The binder covered a largely hydrophobic surface on an SRPBCC family protein from Actinomycetes, made up of a helix bearing leucine, tyrosine and valine side chains and neighbouring loops rich in proline and leucine.

Target sequence: MTWSRRHSQLTTATAAQLWERWTDLDSWPIDDPDVEWAQVGRAVAPGAIGTVKNHGTPAQKIEFTRVERERAMDFVIRLPLATLTITHDLEPAAGGIRVTHGVVLDGPLHQLYARVVGVKLARGLPVVVRNVTAGALQGGKA

Starting minibinder, 63 residues: GIKVDIPPKYSAKQLYDFLKQYRKAAKELLPFASPEFQKEIKELDKEIEDKLKKREKEEKKKQ

Co-folded model of the target and the binder:
Amino acid sequence: MTWSRRHSQLTTATAAQLWERWTDLDSWPIDDPDVEWAQVGRAVAPGAIGTVKNHGTPAQKIEFTRVERERAMDFVIRLPLATLTITHDLEPAAGGIRVTHGVVLDGPLHQLYARVVGVKLARGLPVVVRNVTAGALQGGKA
Amino acid sequence: GIKVDIPPKYSAKQLYDFLKQYRKAAKELLPFASPEFQKEIKELDKEIEDKLKKREKEEKKKQ
């Protein structure tokens, strides 16, 4: 009961640079054109609760689930009969690091949500990955 | 078309609860769906409702 899409890009940014970018929610509106603002009540960690406001829609609660420093960071949005997970993974590769962002829909209504929401989110993955890696290389917080 | 994963052994109560959640999701998604997909969403509503009514009749016959 799963639908998923992913986008990967090779980068020379370090794992630490990418991690700092992913976990600084003030950078999310810079990297993702759909995000108006985002916030989290404490440091990004498993179980941390945040909020994301996309343009034109009400703010939504997010929960960080898989958080593995400099390796992986997921957050979920819980929906009727479905869970939407946004995944972020780093993997060593020749010439640098492979950065992968993903959209995963689980649950009985995953096909319904995929067709209306998931496809649109997946179309945006290349832009977000490009902006995250560019921002990480520039050392926006270093 | 779009399929909804409903366990085949759901009771009438489970189908009723499922239909409530489906309608909650559909209400949120209909404004963003194409007219063609809106028809599919409404057809799925009817399919779930028909299953519920059939299961209710079956459970009443066993009483």

All structures and outcomes here were computed rather than measured, with each effect judged by comparing predicted interfaces.

At the start, the binder's N-terminal loop lay along target Pro108, Leu109, Gln111 and Leu112, with backbone hydrogen bonds from binder Lys3 and Asp5. Its first helix reached from target Pro80 and Leu81 to Tyr113 and Val116. From its second helix, Phe37 and Ile41 met target Leu112, and Glu40 formed a salt bridge with target Arg115. Below, residues belong to the binder unless assigned to the target.

In step 1, following Phe18→Tyr/Tyr22→Ile/Lys24→Arg/Leu29→Phe, the binder was predicted to bind far less tightly than the start. All four original residues touched the target, with Leu29 nestled against target Leu112, Tyr113 and Val116. A phenylalanine there may have been too bulky, but the variant could not be placed reliably, so no single cause could be assigned.

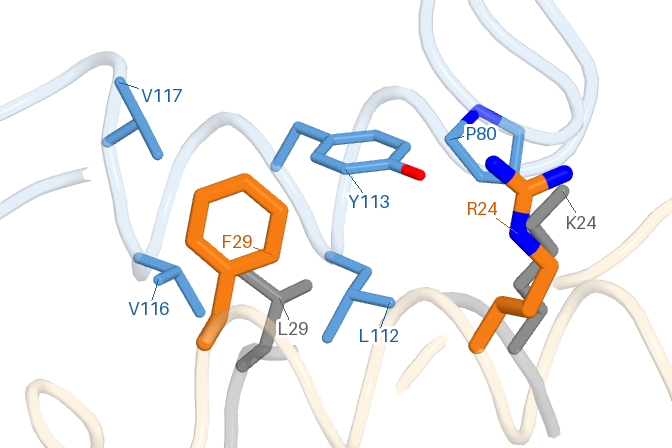
Leu29→Phe and Lys24→Arg near target Pro80, Leu112, Tyr113 and Val116, with old side chains gray, new ones orange and target residues blue. Here and below, any dashes link polar atoms that lie close in one sampled model; a bond that most other predictions lack is treated as absent in the text.

In step 2, the Glu28→Met/Phe32→Tyr variant's affinity was estimated to be higher than that of the start. Glu28 had made no lasting contact, whereas methionine laid its flexible, nonpolar chain against target Pro80. Phe32 had only grazed target Val116, while tyrosine rested on target Thr57 and hydrogen-bonded to the backbone of target Gly56. Either mutation could have helped, and both were carried forward.

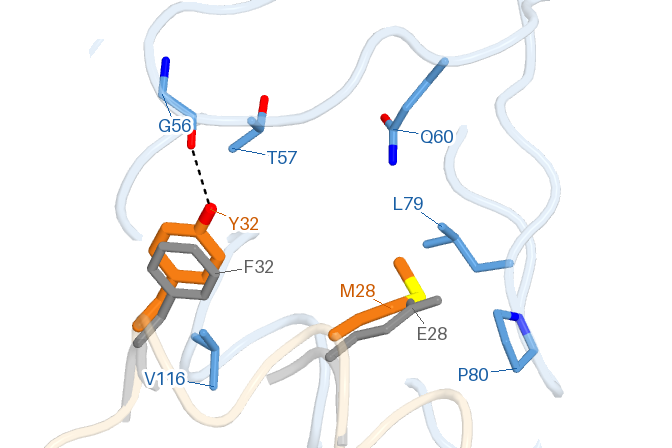
Phe32→Tyr and Glu28→Met beside target Gly56, Thr57 and Pro80.

Step 3 checked Tyr32→Phe/Glu43→Lys/Asp50→Glu/Leu52→Ala in silico, and it looked like an upgrade. Position 32 gave up its hydrogen bond but stayed against target Thr57, suggesting that the hydroxyl was dispensable. The other three positions, in the second helix, had no persistent contact before or after, so the contacts did not explain the gain. This became the best design so far.

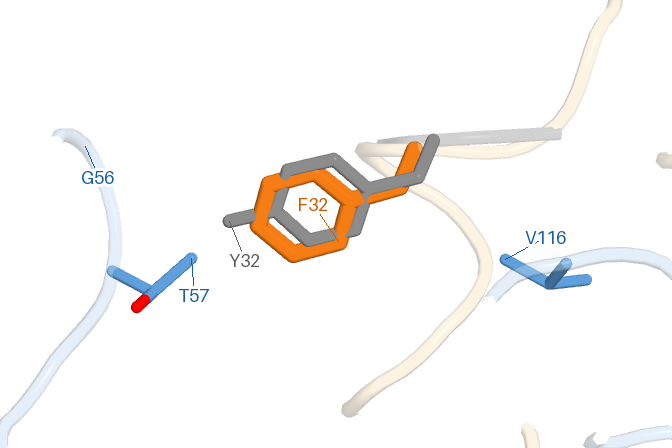
Tyr32→Phe beside target Gly56, Thr57 and Val116.

In step 4, under Ile2→Leu/Ala25→Ile, predicted affinity moved sharply downward, and the pair was dropped. Ile2 had lain against target Gln111, Leu112 and Arg115, and Ala25 against target Tyr113. No dependable binding arrangement emerged. A branched isoleucine may not have fitted where a methyl group had sat, although reshaping position 2 could also have mattered.

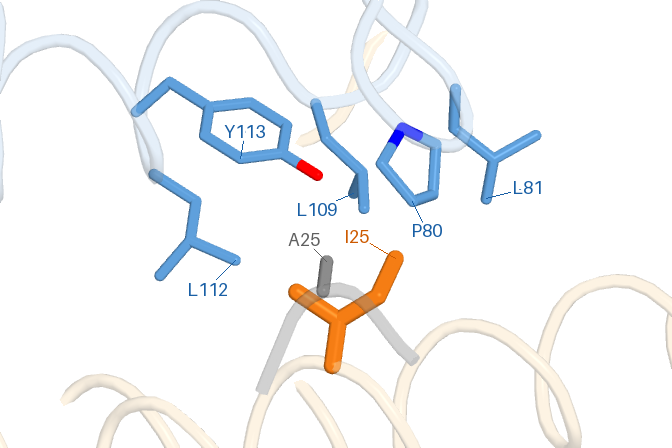
Ala25→Ile among target Pro80, Leu81, Leu109, Leu112 and Tyr113.

In step 5, with Lys24→Leu/Phe32→Leu applied, modelled binding was greatly reduced, and neither mutation was kept. These first-helix residues had rested on target Pro80 and Thr57, respectively, and the variant's placement was uncertain. Lysine can lay its methylene groups on a proline while keeping its charge in water, which leucine cannot imitate and which may have mattered here.

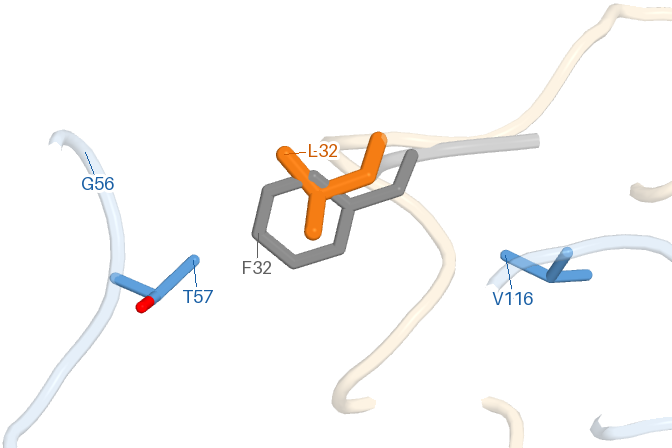
Phe32→Leu, overlaid on the earlier design's pose, near target Gly56, Thr57 and Val116.

According to the prediction for step 6, Tyr22→Phe/Phe32→Leu made the binder about as good at holding the target as before. Phe22 sat on target Leu109 as tyrosine had, suggesting that the ring mattered more than its hydroxyl. Leu32 left target Thr57 and only brushed target Val116 and Val117. The step 3 design remained the best so far.

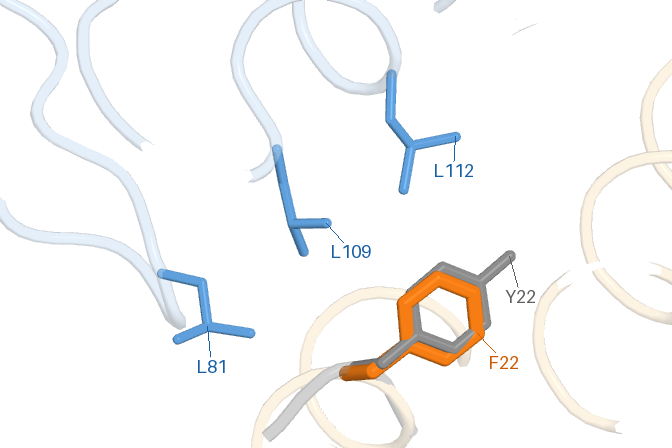
Tyr22→Phe beside target Leu81, Leu109 and Leu112.

In step 7, following Ala33→Leu/Ile41→Glu, the binder was expected to bind much less tightly, and the variant was set aside. Ala33, between the helices, had skimmed target Val116, while Ile41 had pressed on target Leu112. Burying a carboxylate against leucine is costly and offered a plausible cause, but without a trustworthy structure, crowding at position 33 remained possible too.

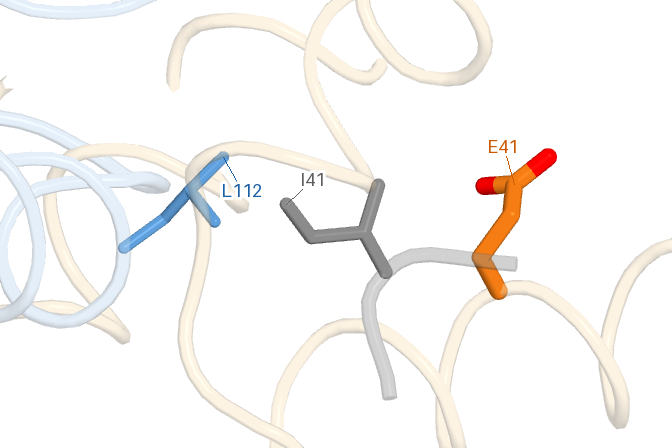
Ile41→Glu, overlaid on the earlier design's pose, beside target Leu112.

In step 8, the Phe18→Leu/Ala33→Glu variant's affinity was estimated to be far below that of the best design so far. Leu18 kept target Leu81 but no longer reached target Pro108, and Glu33 put a charged side chain against target Val116. Asp5, Ala25 and Phe32 lost their packing against target Pro108, Tyr113 and Thr57, respectively. Val4 now touched target Pro108 and Asp5 hydrogen-bonded to target His110, apparently without compensating.

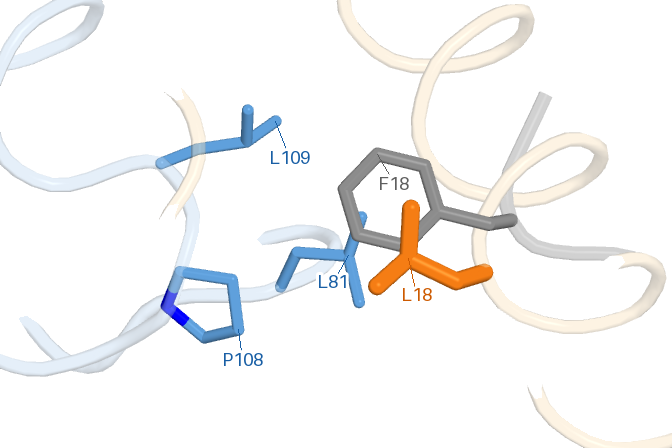
Phe18→Leu beside target Leu81, Pro108 and Leu109.

Checked in silico at step 9, Lys24→Gly/Phe37→Tyr looked like a major downgrade and gave no convincing complex. Glycine removed the side chain that had covered target Pro80, and it tends to destabilize helices. Tyrosine added a hydroxyl to a ring that had lain against target Leu112, Arg115 and Val116. Either could have been responsible, and both were discarded.

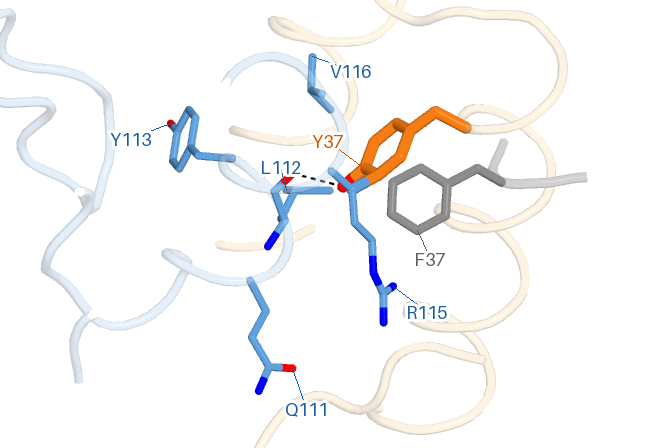
Phe37→Tyr near target Leu112, Arg115 and Val116.

In step 10, under Phe18→Leu/Leu29→Lys, computed affinity fell steeply, so the step 3 design stood. The variant's position was unresolved, but it lacked the ring that had spanned target Leu81 and Pro108. It also carried a charge where Leu29 had met target Leu112, Tyr113 and Val116, probably a poor match for that hydrophobic patch.

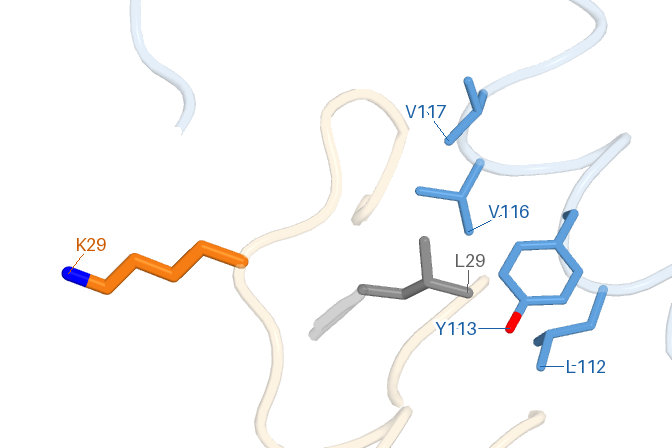
Leu29→Lys, overlaid on the earlier design's pose, near target Leu112, Tyr113 and Val116.

In step 11, with Asp5→Glu/Gln21→Val applied, binding was predicted to be much weaker, and the pair was not retained. Glu5 preserved the contacts with target Met1 and Pro108, including the backbone hydrogen bond. Val21 kept target Leu81 and added target Pro80, but Lys24 and Met28 both lost that proline. The new contact may thus have come at the expense of more useful ones.

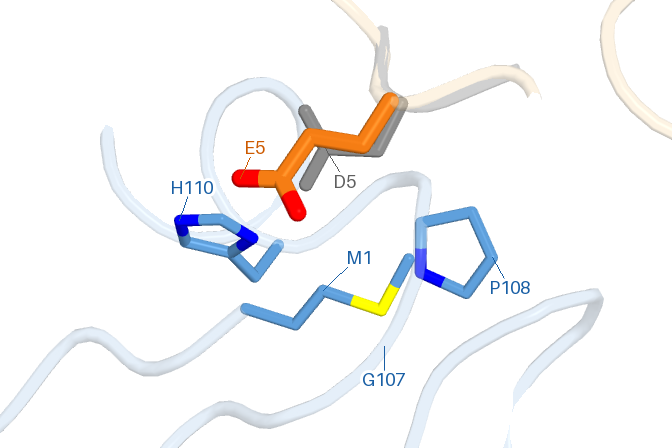
Asp5→Glu near target Met1, Gly107, Pro108 and His110.

According to the prediction for step 12, Gly1→Asn/Met28→Glu made the binder worse at holding the target, and it went no further. Position 1 stayed marginal, grazing target Gln111 and now Arg115. Glu28 lost methionine's contact with target Pro80, although Ala25 gained one. Together with step 2, this suggested a preference for nonpolar packing at position 28, though neither step isolated it.

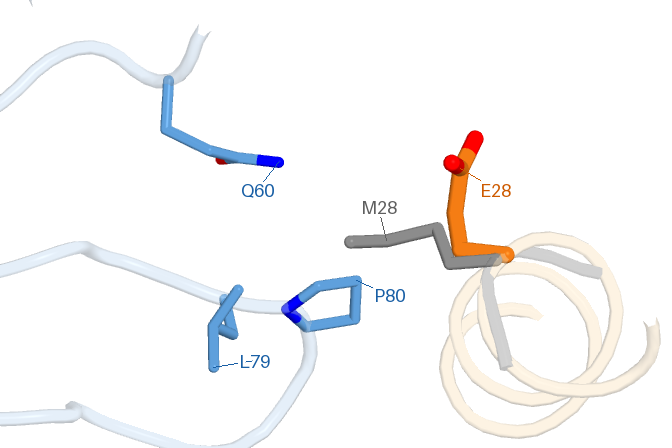
Met28→Glu near target Gln60, Leu79 and Pro80.

In step 13, following Val4→Met/Phe37→Trp, the binder was predicted to bind less tightly than the best design so far. Met4 still met target Leu109, and Trp37 still covered target Leu112, Arg115 and Val116. Tyr22 gained target Leu112, but the backbone hydrogen bond from Lys3 to target Gln111 disappeared. The extra bulk may have nudged the N-terminal loop out of place.

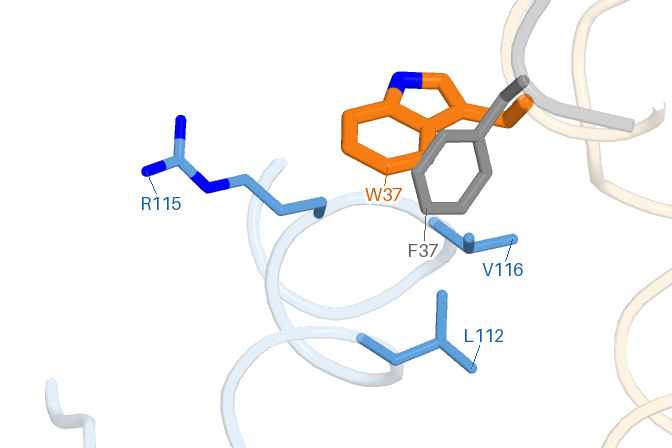
Phe37→Trp beside target Leu112, Arg115 and Val116.

In step 14, the Phe32→Leu/Lys62→Glu variant's affinity was estimated to be close to that of the step 3 design, which was retained. Position 32 traded target Thr57 for Val116, Ala25 lost target Tyr113, and position 62 had no stable contact either way. As in step 6, the ring at position 32 seemed dispensable, which pointed toward Lys24→Leu as the likelier problem in step 5.

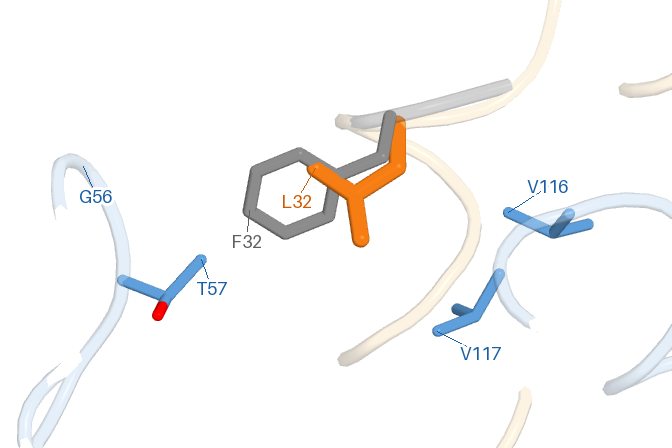
Phe32→Leu near target Thr57, Val116 and Val117.

Step 15 checked Ile2→Tyr/Lys3→Ser/Asp5→Met/Ile41→Leu in silico, and it looked like a severe downgrade. Three mutations altered the loop that had followed the target from Pro108 to Arg115, and the fourth reshaped a partner of target Leu112. With no reliable complex to inspect, their effects could not be separated, and none was kept.

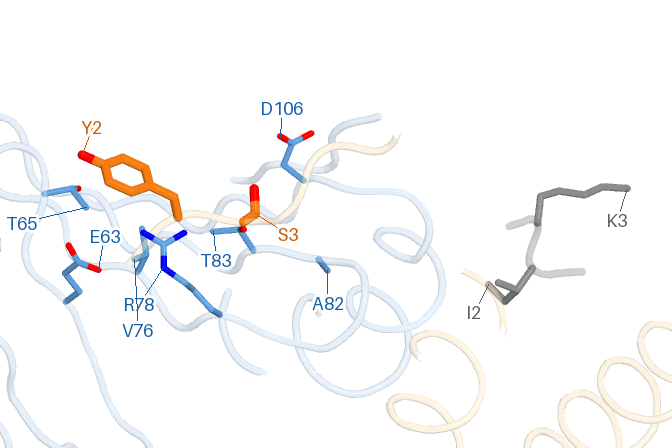
Ile2→Tyr and Lys3→Ser, overlaid on the earlier design's pose, with target Glu63, Thr65, Val76, Arg78 and Asp106.

In step 16, under Lys3→Pro/Phe32→Leu, modelled affinity dropped far below that of the best design so far, and the binding geometry was uncertain. Because Leu32 had been tolerated twice, proline was the likelier cause. It lacks an amide hydrogen and restricts the backbone, just where Lys3 had hydrogen-bonded to target Gln111.

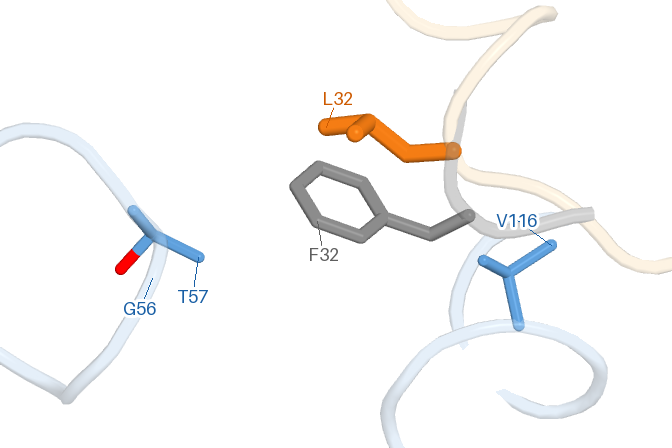
Phe32→Leu, overlaid on the earlier design's pose, beside target Gly56, Thr57 and Val116.

In step 17, with Gly1→Arg/Lys3→Gly/Phe32→Ile/Phe37→Pro applied, predicted binding was strongly reduced, and the set was rejected. The first three positions kept their contacts, but Pro37 lost target Leu112 and only skimmed target Arg115 and Val116. Ile2 and Asp5 lost their packing against target Gln111 and Pro108, respectively, while Ala25 gained target Pro80. Proline may have disturbed the second helix, and glycine may have loosened the loop.

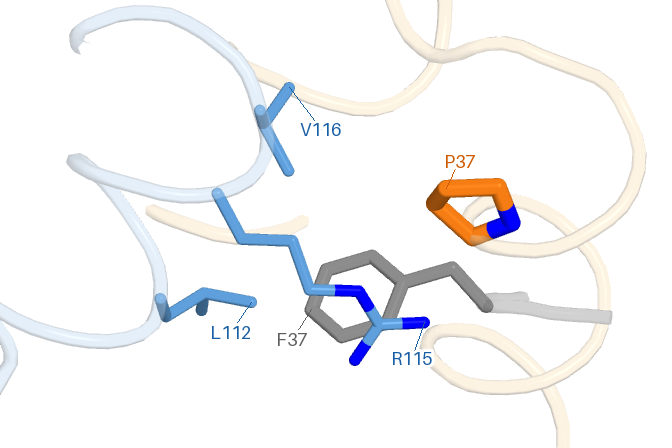
Phe37→Pro beside target Leu112, Arg115 and Val116.

According to the prediction for step 18, Ala25→Leu/Phe37→Ala made the binder far worse at holding the target, leaving the step 3 design in place. No credible arrangement was found. As in step 4, a larger residue facing target Tyr113 may have caused crowding, while alanine at position 37 removed most of a side chain that had covered the target helix.

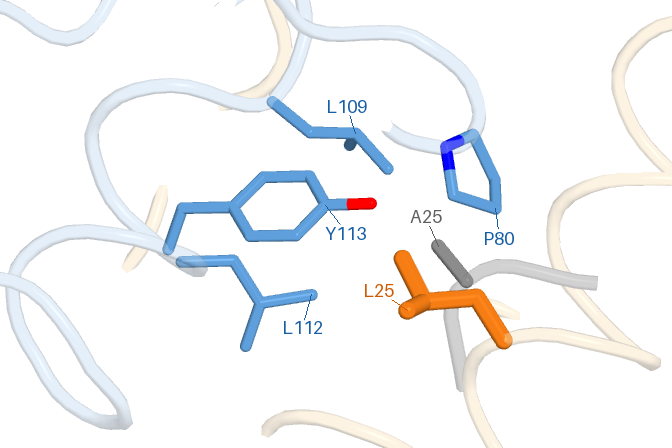
Ala25→Leu among target Pro80, Leu109, Leu112 and Tyr113.

In step 19, following Phe32→Arg/Phe37→Ile, the binder was predicted to bind more tightly, and both mutations were kept. Arg32 only brushed target Thr57, Val116 and Val117, and Ile37 touched target Leu112, Arg115 and Val116 more lightly than phenylalanine had. Ala33, however, now sat against target Val116. Removing the rings may have let the connecting loop settle closer, but the contacts explained the gain only partly.

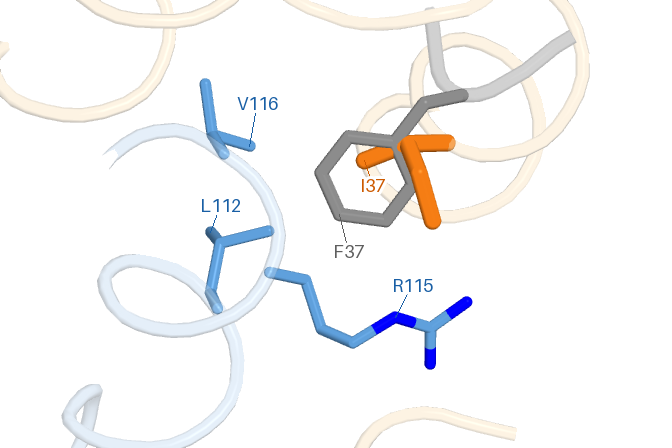
Phe37→Ile beside target Leu112, Arg115 and Val116.

The step 19 design was the best overall, with predicted binding far better than the start. It carried Glu28→Met/Phe32→Arg/Phe37→Ile/Glu43→Lys/Asp50→Glu/Leu52→Ala.

Final sequence: GIKVDIPPKYSAKQLYDFLKQYRKAAKMLLPRASPEIQKEIKKLDKEIEEKAKKREKEEKKKQ

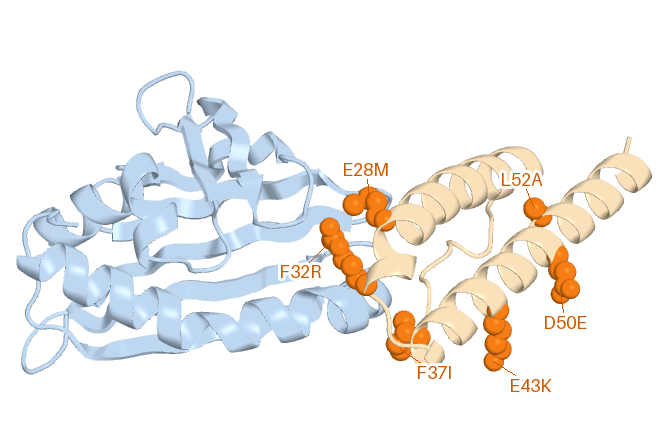
The final complex, with the target pale blue, the binder pale orange and side chains that differ from the start as orange spheres.

For this target, the predictions favored closely fitted nonpolar packing, edged by backbone hydrogen bonds. In the N-terminal loop, that meant Ile2 and Val4 against target Leu112 and Leu109, with Lys3 and Asp5 bonding through their backbones to target Gln111 and Pro108. In the first helix, it meant aromatic rings at 18 and 22, Gln21 on target Leu81, the long chains of Lys24 and Met28 on target Pro80, a small residue at 25, and Leu29 against the target helix. Ala33 and Ile41 completed the cover of target Val116 and Leu112. Position 32 accepted varied chemistry, and position 37 did best as isoleucine alongside Arg32.

Because mutations came in groups, the cautions remained inferences. The predictions disfavored variants with charges at 29, 33 or 41, added bulk at 25, leucine at 18, glycine or leucine at 24, or proline at 3 or 37.